An arginine on one strand of the target, a YdhG-like domain-containing protein, gave a positive charge to a site otherwise rich in aromatic rings. The binder was a nanobody (VHH), with residues numbered sequentially along each chain rather than by an antibody scheme. Every structure and outcome here reflects a computed picture of the interface, and none was measured at the bench.

Target sequence: MIPKVRSYFTSTPPKARAALKQIRAAIRSVAPRAEEAFSYQIPAFKLNGRMLVWYAAFKAHCSLYPMTGAIRRKLARDLKGFEMSKGTVRLPLAKPIPVGLVKKLVKARMAETDR

Starting nanobody: EVQLLESGGGEVQPGGSLRLSCAASGFTLSSYSMSWYRQAPGKQREWVSVIVAEGKRLYAESVKGRFTISRDNAKNTLYLQMSSLRAEDTAVYYCAKSKDPDFIGPFGEVDYWGQGTLVTVKP

A model of the two together, with the target as the first chain:
Amino acid sequence: MIPKVRSYFTSTPPKARAALKQIRAAIRSVAPRAEEAFSYQIPAFKLNGRMLVWYAAFKAHCSLYPMTGAIRRKLARDLKGFEMSKGTVRLPLAKPIPVGLVKKLVKARMAETDR
Amino acid sequence: EVQLLESGGGEVQPGGSLRLSCAASGFTLSSYSMSWYRQAPGKQREWVSVIVAEGKRLYAESVKGRFTISRDNAKNTLYLQMSSLRAEDTAVYYCAKSKDPDFIGPFGEVDYWGQGTLVTVKP
């Protein structure tokens, strides 16, 4: 874990921090070769020199970025019941983090960034 | 109709300060992520700062510690307090409304742009 990501996690309240740890672990499990990064003041991962995913904590949810139109169409059934926009999906802290969905989102993102 | 009107630009000496304002109409400013962007001559528009609906503030590394984003919900107005200004801060500054409440940086679409206000930091 790089220093800026560690600081971001440490400054995050315990419930949201636990959610961030689950999200981070899910990303690493499907993209073990991805490099940890920090940009726009939030944690991220790069794969093969390209940005793969960003993730952030808020008061009542975590968000993943980016959520492209192609990803939303591919995973439409899996995303049913989540708040979404063109650029993000919200994962409420009031519910268990859907690790399986996070993994599917990251896999879809890996396919998008692969040439 | 959504409108964003920037003001407060001008000429300033290096090390000086300016406060930019962006008066919003046609929507509730605090319901969305609101951002500042800037564009220097001959360069691409770059993200400067954002305040998300729940109040979290984020900054580009180049301005962190020198600029402060804020808002006044009663006046429906976004602000950028700029201090310790440098020549490289010279640009047209744009207010931007995102389509939703928690977009950060350039990840989402900007819904509406303001007209811009010119900030010139003398060499």
């Amino acid at each position: 874990m790089i220093p800026k990501v560690r600081s971001y996690f440490t400054s995050t309240p315990p419930k949201a921090r636990a959610a961030l740890k689950q999200i981070r672990a899910a990303i690493r499990s499907v993209a073990p070769r991805a490099e940890e990064a920090f940009s726009y003041q939030i944690p991220a991962f790069k794969l093969n020199g390209r940005m793969l995913v960003w993730y952030a904590a808020f008061k009542a949810h975590c968000s993943l970025y980016p959520m492209t139109g192609a990803i939303r169409r591919k995973l439409a059934r899996d995303l049913k019941g989540f708040e979404m926009s063109k650029g993000t999906v919200r994962l409420p802290l009031a519910k268990p983090i859907p690790v399986g969905l996070v993994k599917k989102l990251v896999k879809a993102r890996m396919a998008e960034t692969d040439r | 109709e959504v409108q964003l009107l920037e003001s407060g630009g001008g000429e300033v000496q290096p090390g000086g300060s300016l406060r930019l304002s962006c008066a919003a109409s046609g929507f509730t400013l605090s319901s969305y992520s609101m951002s500042w962007y800037r564009q220097a001559p001959g360069k691409q528009r770059e993200w400067v700062s954002v305040i998300v609906a729940e109040g979290k503030r984020l900054y580009a590394e180049s301005v962190k510690g020198r600029f402060t984003i804020s808002r006044d919900n009663a006046k429906n107005t976004l602000y950028l307090q700029m201090s310790s200004l440098r020549a490289e801060d010279t640009a047209v500054y744009y207010c931007a409304k995102s389509k939703d409440p928690d977009f950060i940086g350039p990840f989402g679409e900007v819904d509406y742009w303001g007209q811009g206000t010119l900030v010139t930091v003398k060499p």

In the starting model, CDR2 lay against the target's Gln41, Phe58 and Lys59, while CDR3 reached across Tyr40, Tyr65, Arg90 and the Ser85 to Thr88 loop. Each design was built on the best so far, the incumbent, and compared with it.

Design 1 was p.Glu54Ser/p.Phe103His. In CDR2, Glu54 had rested against the target's Phe58 and Lys59 and hydrogen-bonded to the Lys59 backbone; in CDR3, Phe103 had lain on target Gly87 and Thr88. I called the pair a loser for predicted binding. The model settled on no reliable bound arrangement, so neither substitution could be singled out.

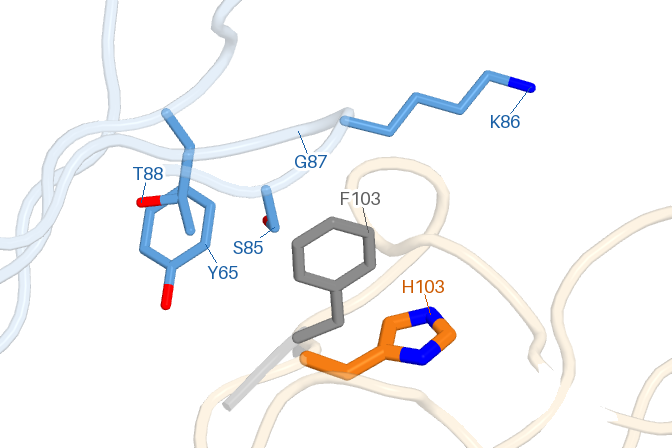
The p.Phe103His substitution beside target Tyr65, Gly87 and Thr88, with the old side chain gray, the new one orange and target residues blue. In every panel, a dashed line is a polar contact in that particular model; some don't hold up in repeat predictions, and the text doesn't count them.

Design 2, p.Glu54Asp/p.Pro101Glu, shortened the same glutamate and replaced a CDR3 proline that had leaned on target Arg90. In this variant, the binder's predicted hold was far weaker. Its placement was uncertain. Aspartate may have fallen short of the target's Lys59 backbone, or losing proline may have loosened CDR3.

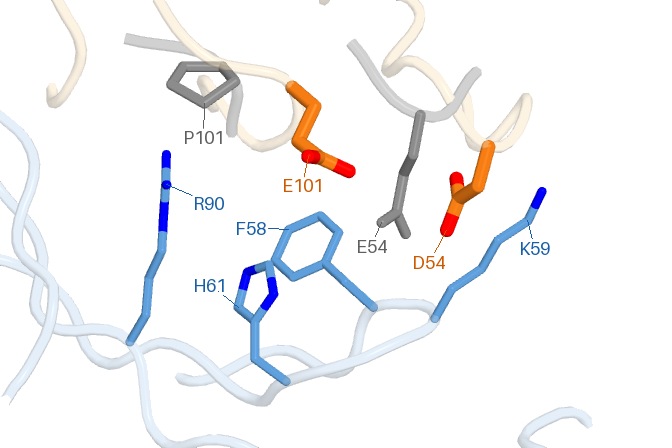
The p.Glu54Asp/p.Pro101Glu substitutions with target Phe58, Lys59, His61 and Arg90.

Design 3, p.Glu54Gly/p.Asp100Ser, changed Glu54 together with CDR3's Asp100, which had touched and hydrogen-bonded to target Ser85. In the prediction, this variant seemed to bind far less strongly than the incumbent. No contacts could be read with confidence. Removing two acids beside a target surface bearing lysines and arginine plausibly cost both hydrogen bonds and charge attraction.

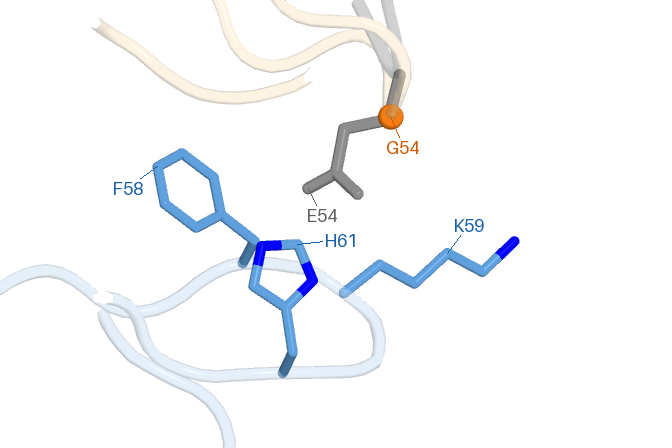
The p.Glu54Gly substitution near target Phe58, Lys59 and His61.

Design 4, p.Phe103Tyr, added a hydroxyl to the ring lying on target Gly87 and Thr88. I called it neutral for predicted binding, and the incumbent stayed. Tyr103 made no lasting contact with the target, which suggested that the original ring's packing was worth little.

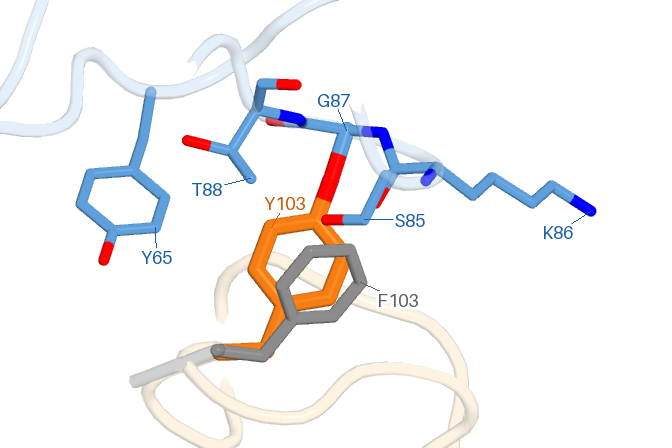
The p.Phe103Tyr substitution beside target Tyr65 and the Ser85 to Thr88 loop.

Design 5, p.Glu109Gln, took the charge off a CDR3 residue that had lain against target Lys86 in a salt bridge. The binder's modelled hold was essentially unchanged, and the substitution was not kept. Gln109 hydrogen-bonded to the same lysine, perhaps making up for the bridge, while binder Phe103 slipped off target Gly87.

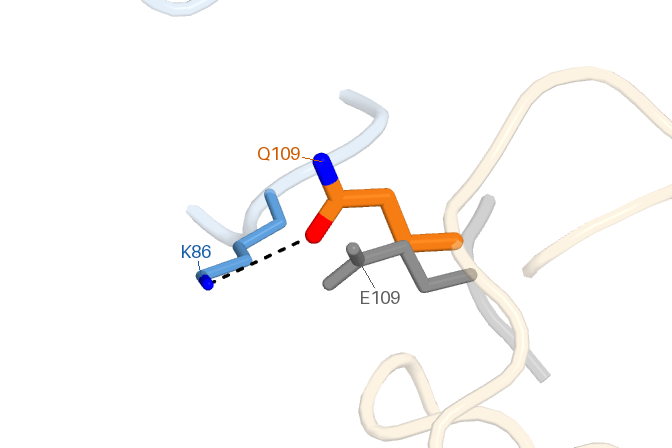
The p.Glu109Gln substitution next to target Lys86.

Design 6 was p.Tyr59Phe, at a CDR2 residue whose backbone had hydrogen-bonded to target Gln41. The variant was predicted to bind about as strongly as the incumbent, which stayed. The bond survived, as expected for one that did not use the hydroxyl. Binder Phe103 and Ile104 lost touch with target Gly87 and Phe58, respectively, at no evident cost.

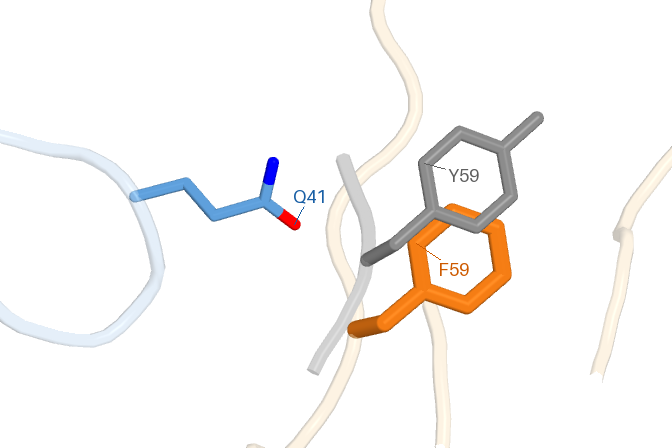
The p.Tyr59Phe substitution beside target Gln41.

Design 7 was p.Asp102Leu, in CDR3. Asp102 had formed a salt bridge with target Arg90, hydrogen-bonded to His61 and Ser63, touched Phe58, and bonded through its backbone to Tyr65. I judged the substitution a loser for predicted binding. The model could not place this binder reliably. Leucine is similar in size but has no carboxylate, so it probably left that polar cluster without a partner.

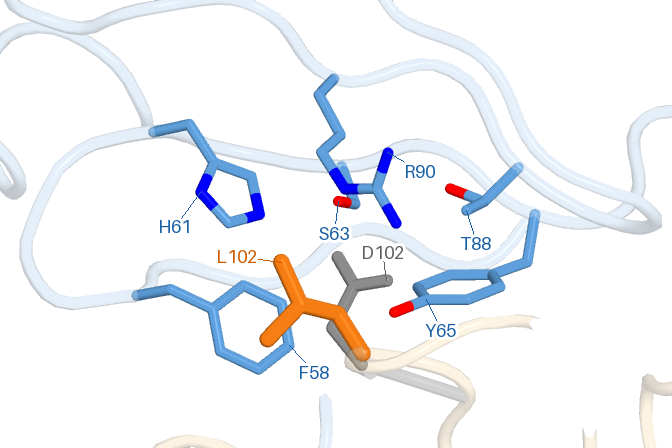
The p.Asp102Leu substitution among target Phe58, His61, Ser63, Tyr65 and Arg90.

Design 8, p.Val52Ile/p.Pro101Arg, altered a CDR2 valine that had touched target Phe58 and the proline beside target Arg90. The binder's computed grip was weaker, with no dependable bound geometry. A new arginine near Arg90 could have been repelled, although crowding by the larger isoleucine was also possible.

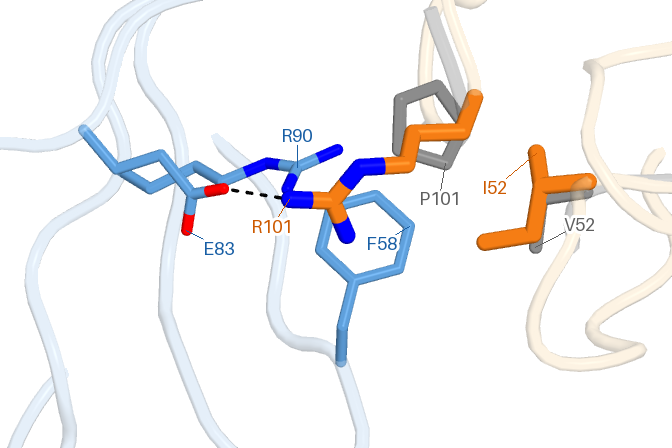
The p.Val52Ile/p.Pro101Arg substitutions with target Phe58, Glu83 and Arg90.

Design 9, p.Asp100Leu/p.Asp102Glu, changed the aspartates facing target Ser85 and the Arg90 cluster. By prediction, it bound far less strongly than the incumbent, and its contacts were unresolved. Keeping a negative charge at binder position 102 was not enough here. The extra methylene may have misplaced the carboxylate, or the loss of Asp100 may have dominated.

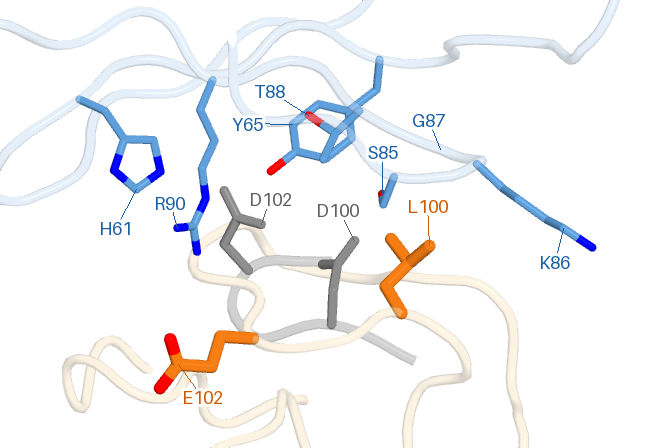
The p.Asp100Leu/p.Asp102Glu variant laid onto the earlier design's pose, near target His61, Tyr65, Ser85 and Arg90.

Design 10, p.Phe103Gly, removed the side chain that had rested on target Gly87 and Thr88. I called it a winner for predicted binding, and it became the incumbent. Gly103 had no persistent target contact, and neighbouring Ile104 traded target Phe58 for Tyr40. The contacts alone did not explain the gain; glycine's backbone freedom may have let CDR3 settle more comfortably.

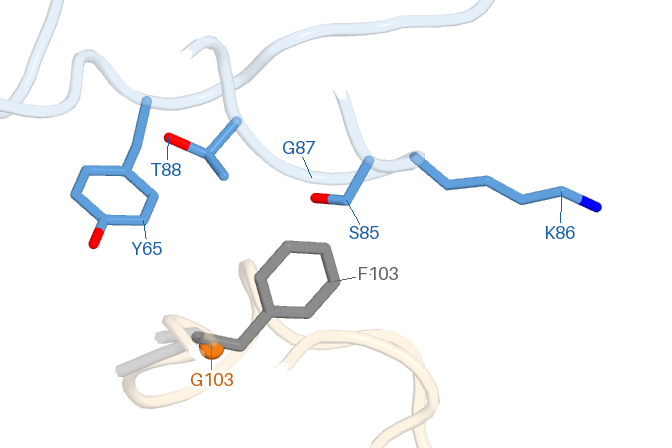
The p.Phe103Gly substitution with target Tyr65, Gly87 and Thr88.

Design 11, p.Asp100Ala/p.Asp102Leu, put hydrocarbon side chains where the two aspartates had bonded to target Ser85, His61, Ser63 and Arg90. The binder's predicted hold was far weaker. No convincing complex emerged, likely because neither new side chain could supply those polar bonds.

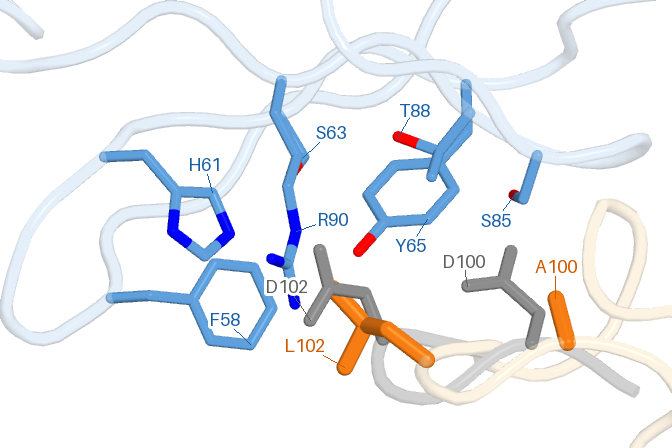
The p.Asp100Ala/p.Asp102Leu variant laid onto the earlier design's pose, with target His61, Ser63, Ser85 and Arg90.

Design 12 was p.Glu54Ser/p.Pro101Gln. Glu54 had still engaged target Phe58 and Lys59, whereas Pro101 had only grazed Arg90. This variant seemed, in the model, to bind far less strongly than the incumbent, and its position was left in doubt. Serine's short reach was one possible cause. If the proline mattered, it probably did so by shaping the loop.

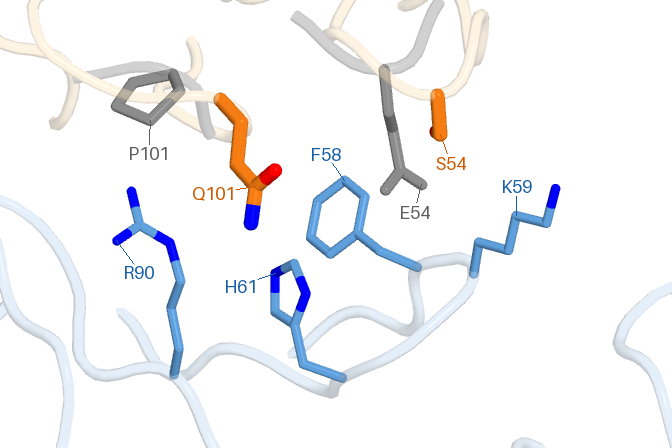
The p.Glu54Ser/p.Pro101Gln substitutions near target Phe58, Lys59, His61 and Arg90.

Design 13, p.Gly105Lys, replaced a CDR3 glycine that had just brushed target Tyr40. I counted it a heavy loser for predicted binding. The binder found no trustworthy placement. So faint a contact hardly explained the loss; the loop may have needed glycine's backbone angles, or had no room for a long, charged side chain.

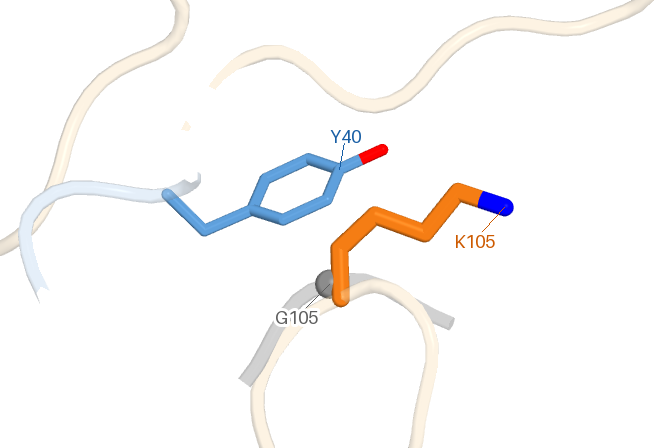
The p.Gly105Lys substitution beside target Tyr40.

Design 14 was p.Tyr59Gln/p.Phe107Glu. Tyr59 had made its backbone bond to target Gln41, and CDR3's Phe107 had nestled among target Tyr40, Trp54 and Tyr65. The binder's modelled hold was stronger, and both substitutions were carried forward. Gln59 only skimmed Gln41, and Glu107 kept just Trp54. Binder Trp47 gained contact with target Gln41, and binder Lys99 with target Lys86, which lost its salt bridge to Glu109. These shifts offered no clear reason for the gain, and neither substitution was tested alone.

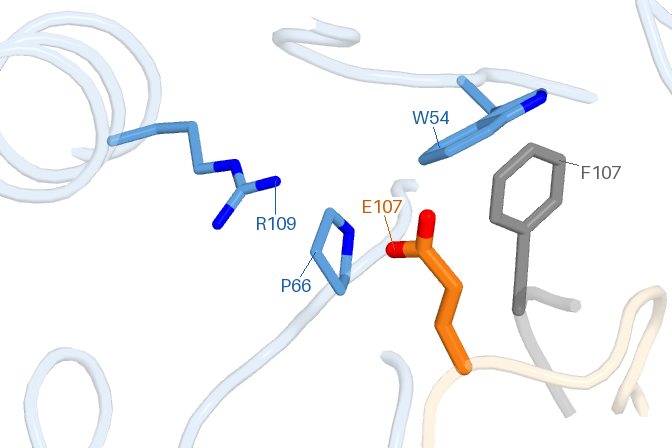
The p.Phe107Glu substitution with target Trp54, Pro66 and Arg109, the old binder laid onto the new pose.

Design 15 applied p.Asp102Leu to the new incumbent, in which Asp102 had retained its bonds to target His61, Ser63, Tyr65 and Arg90. The variant was expected to bind far less strongly than the incumbent. Again no bound arrangement was credible, which suggested that the changes elsewhere had not relieved the dependence on this carboxylate.

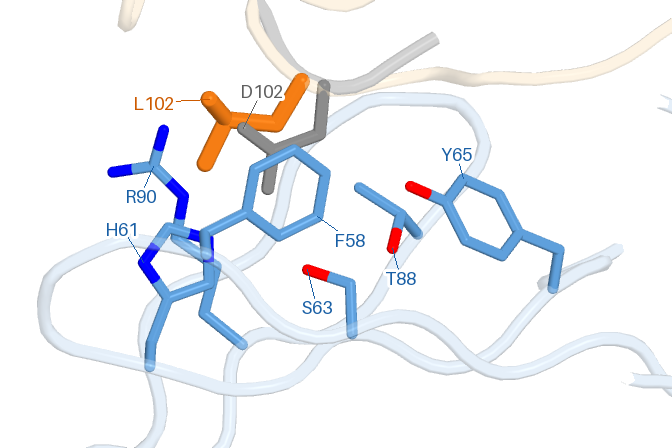
The p.Asp102Leu variant laid onto the earlier design's pose, among target His61, Ser63, Tyr65 and Arg90.

Design 16 was p.Leu58Ser/p.Gly103Trp. In CDR2, Leu58 had pressed against target Gln41, while Gly103 had scarcely reached target Tyr65. I called this pair a loser for computed binding. Ser58 made only glancing contact with target Tyr40 and Gln41, and Trp103 spread over Tyr65, Pro66 and Gly87. The added packing apparently failed to repay the loss of leucine's contact, glycine's flexibility, or both.

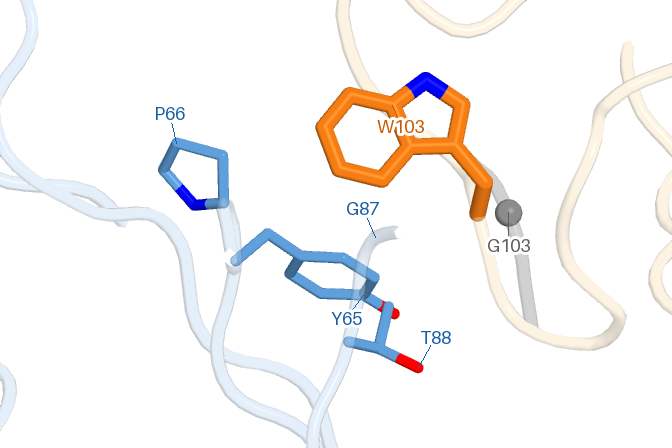
The p.Gly103Trp substitution beside target Tyr65, Pro66, Gly87 and Thr88.

Design 17, p.Asp100His, changed only the aspartate that had hydrogen-bonded to target Ser85 and, by then, to the Gly87 backbone. The binder's predicted hold was weaker. His100 lay against target Lys86 and Gly87 and bonded to the Lys86 backbone, giving up Ser85. A compact, negative acceptor probably suited this loop's hydrogen-bond donors better than a bulkier ring did.

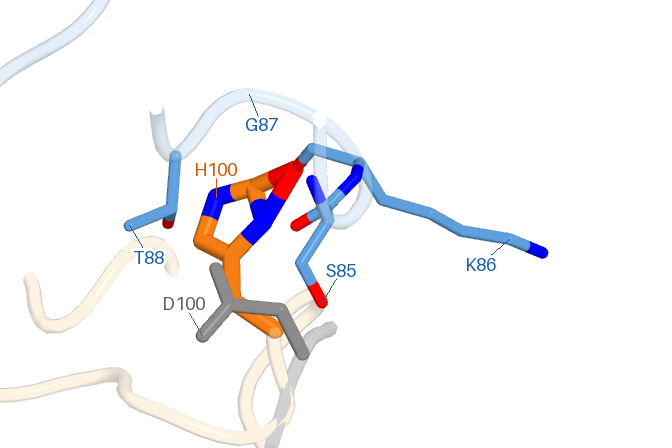
The p.Asp100His substitution against target Ser85, Lys86, Gly87 and Thr88.

Design 18 was p.Lys99Glu/p.Glu107Leu. In CDR3, Lys99 had sat against the like-charged target Lys86, and Glu107 against target Trp54. In the prediction, this variant seemed to bind more strongly than the incumbent, and replaced it. Leu107 touched target Tyr40, Trp54 and Tyr65, while Glu99 had no stable partner. Binder Asp100 added packing and a hydrogen bond with target Thr88, and binder Asp111 formed a salt bridge with Lys86. Relief of charge repulsion and hydrophobic packing among the rings could each have helped, but their shares were not separated.

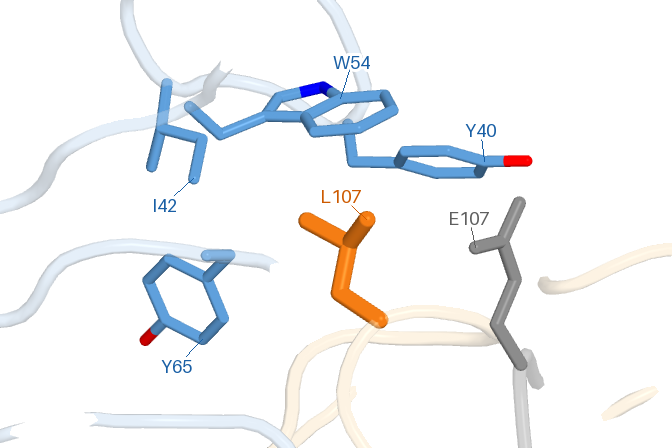
The p.Glu107Leu substitution among target Tyr40, Ile42, Trp54 and Tyr65, the old binder laid onto the new pose.

Design 18 was the best overall. It differed from the start by p.Tyr59Gln/p.Lys99Glu/p.Phe103Gly/p.Phe107Leu and was predicted to bind far better, with a confidently modelled interface.

Final nanobody: EVQLLESGGGEVQPGGSLRLSCAASGFTLSSYSMSWYRQAPGKQREWVSVIVAEGKRLQAESVKGRFTISRDNAKNTLYLQMSSLRAEDTAVYYCAKSEDPDGIGPLGEVDYWGQGTLVTVKP

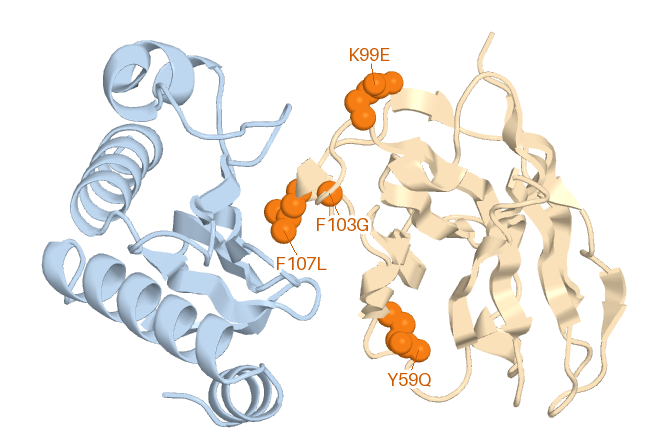
The whole final complex, with the target pale blue, the binder pale orange and the side chains that differ from the start as orange spheres.

The predictions most clearly favored two aspartates in CDR3: Asp102 for the target's His61, Ser63 and Arg90, and Asp100 for its Ser85 to Thr88 loop. They also favored glycine at binder positions 103 and 105. Binder Glu54 and Pro101 looked worth keeping, since every design that changed them fared worse, though neither was changed alone. The same caution applied to binder Val52 and Leu58, which covered target Phe58 and Gln41.

Near target Lys86, the best model had acids at binder positions 99, 109 and 111, although glutamine was tolerated at 109. It met the target's Tyr40, Trp54 and Tyr65 with Leu107, while binder Trp47 and Pro106 also covered Tyr40. Position 107 did not appear to need a ring, as even glutamate featured in an improved design. The predictions argued against leucine at 102, histidine at 100 and lysine at 105, less firmly against positive charge facing the target's Lys86 or Arg90, and against adding bulk at 103 merely to gain contacts.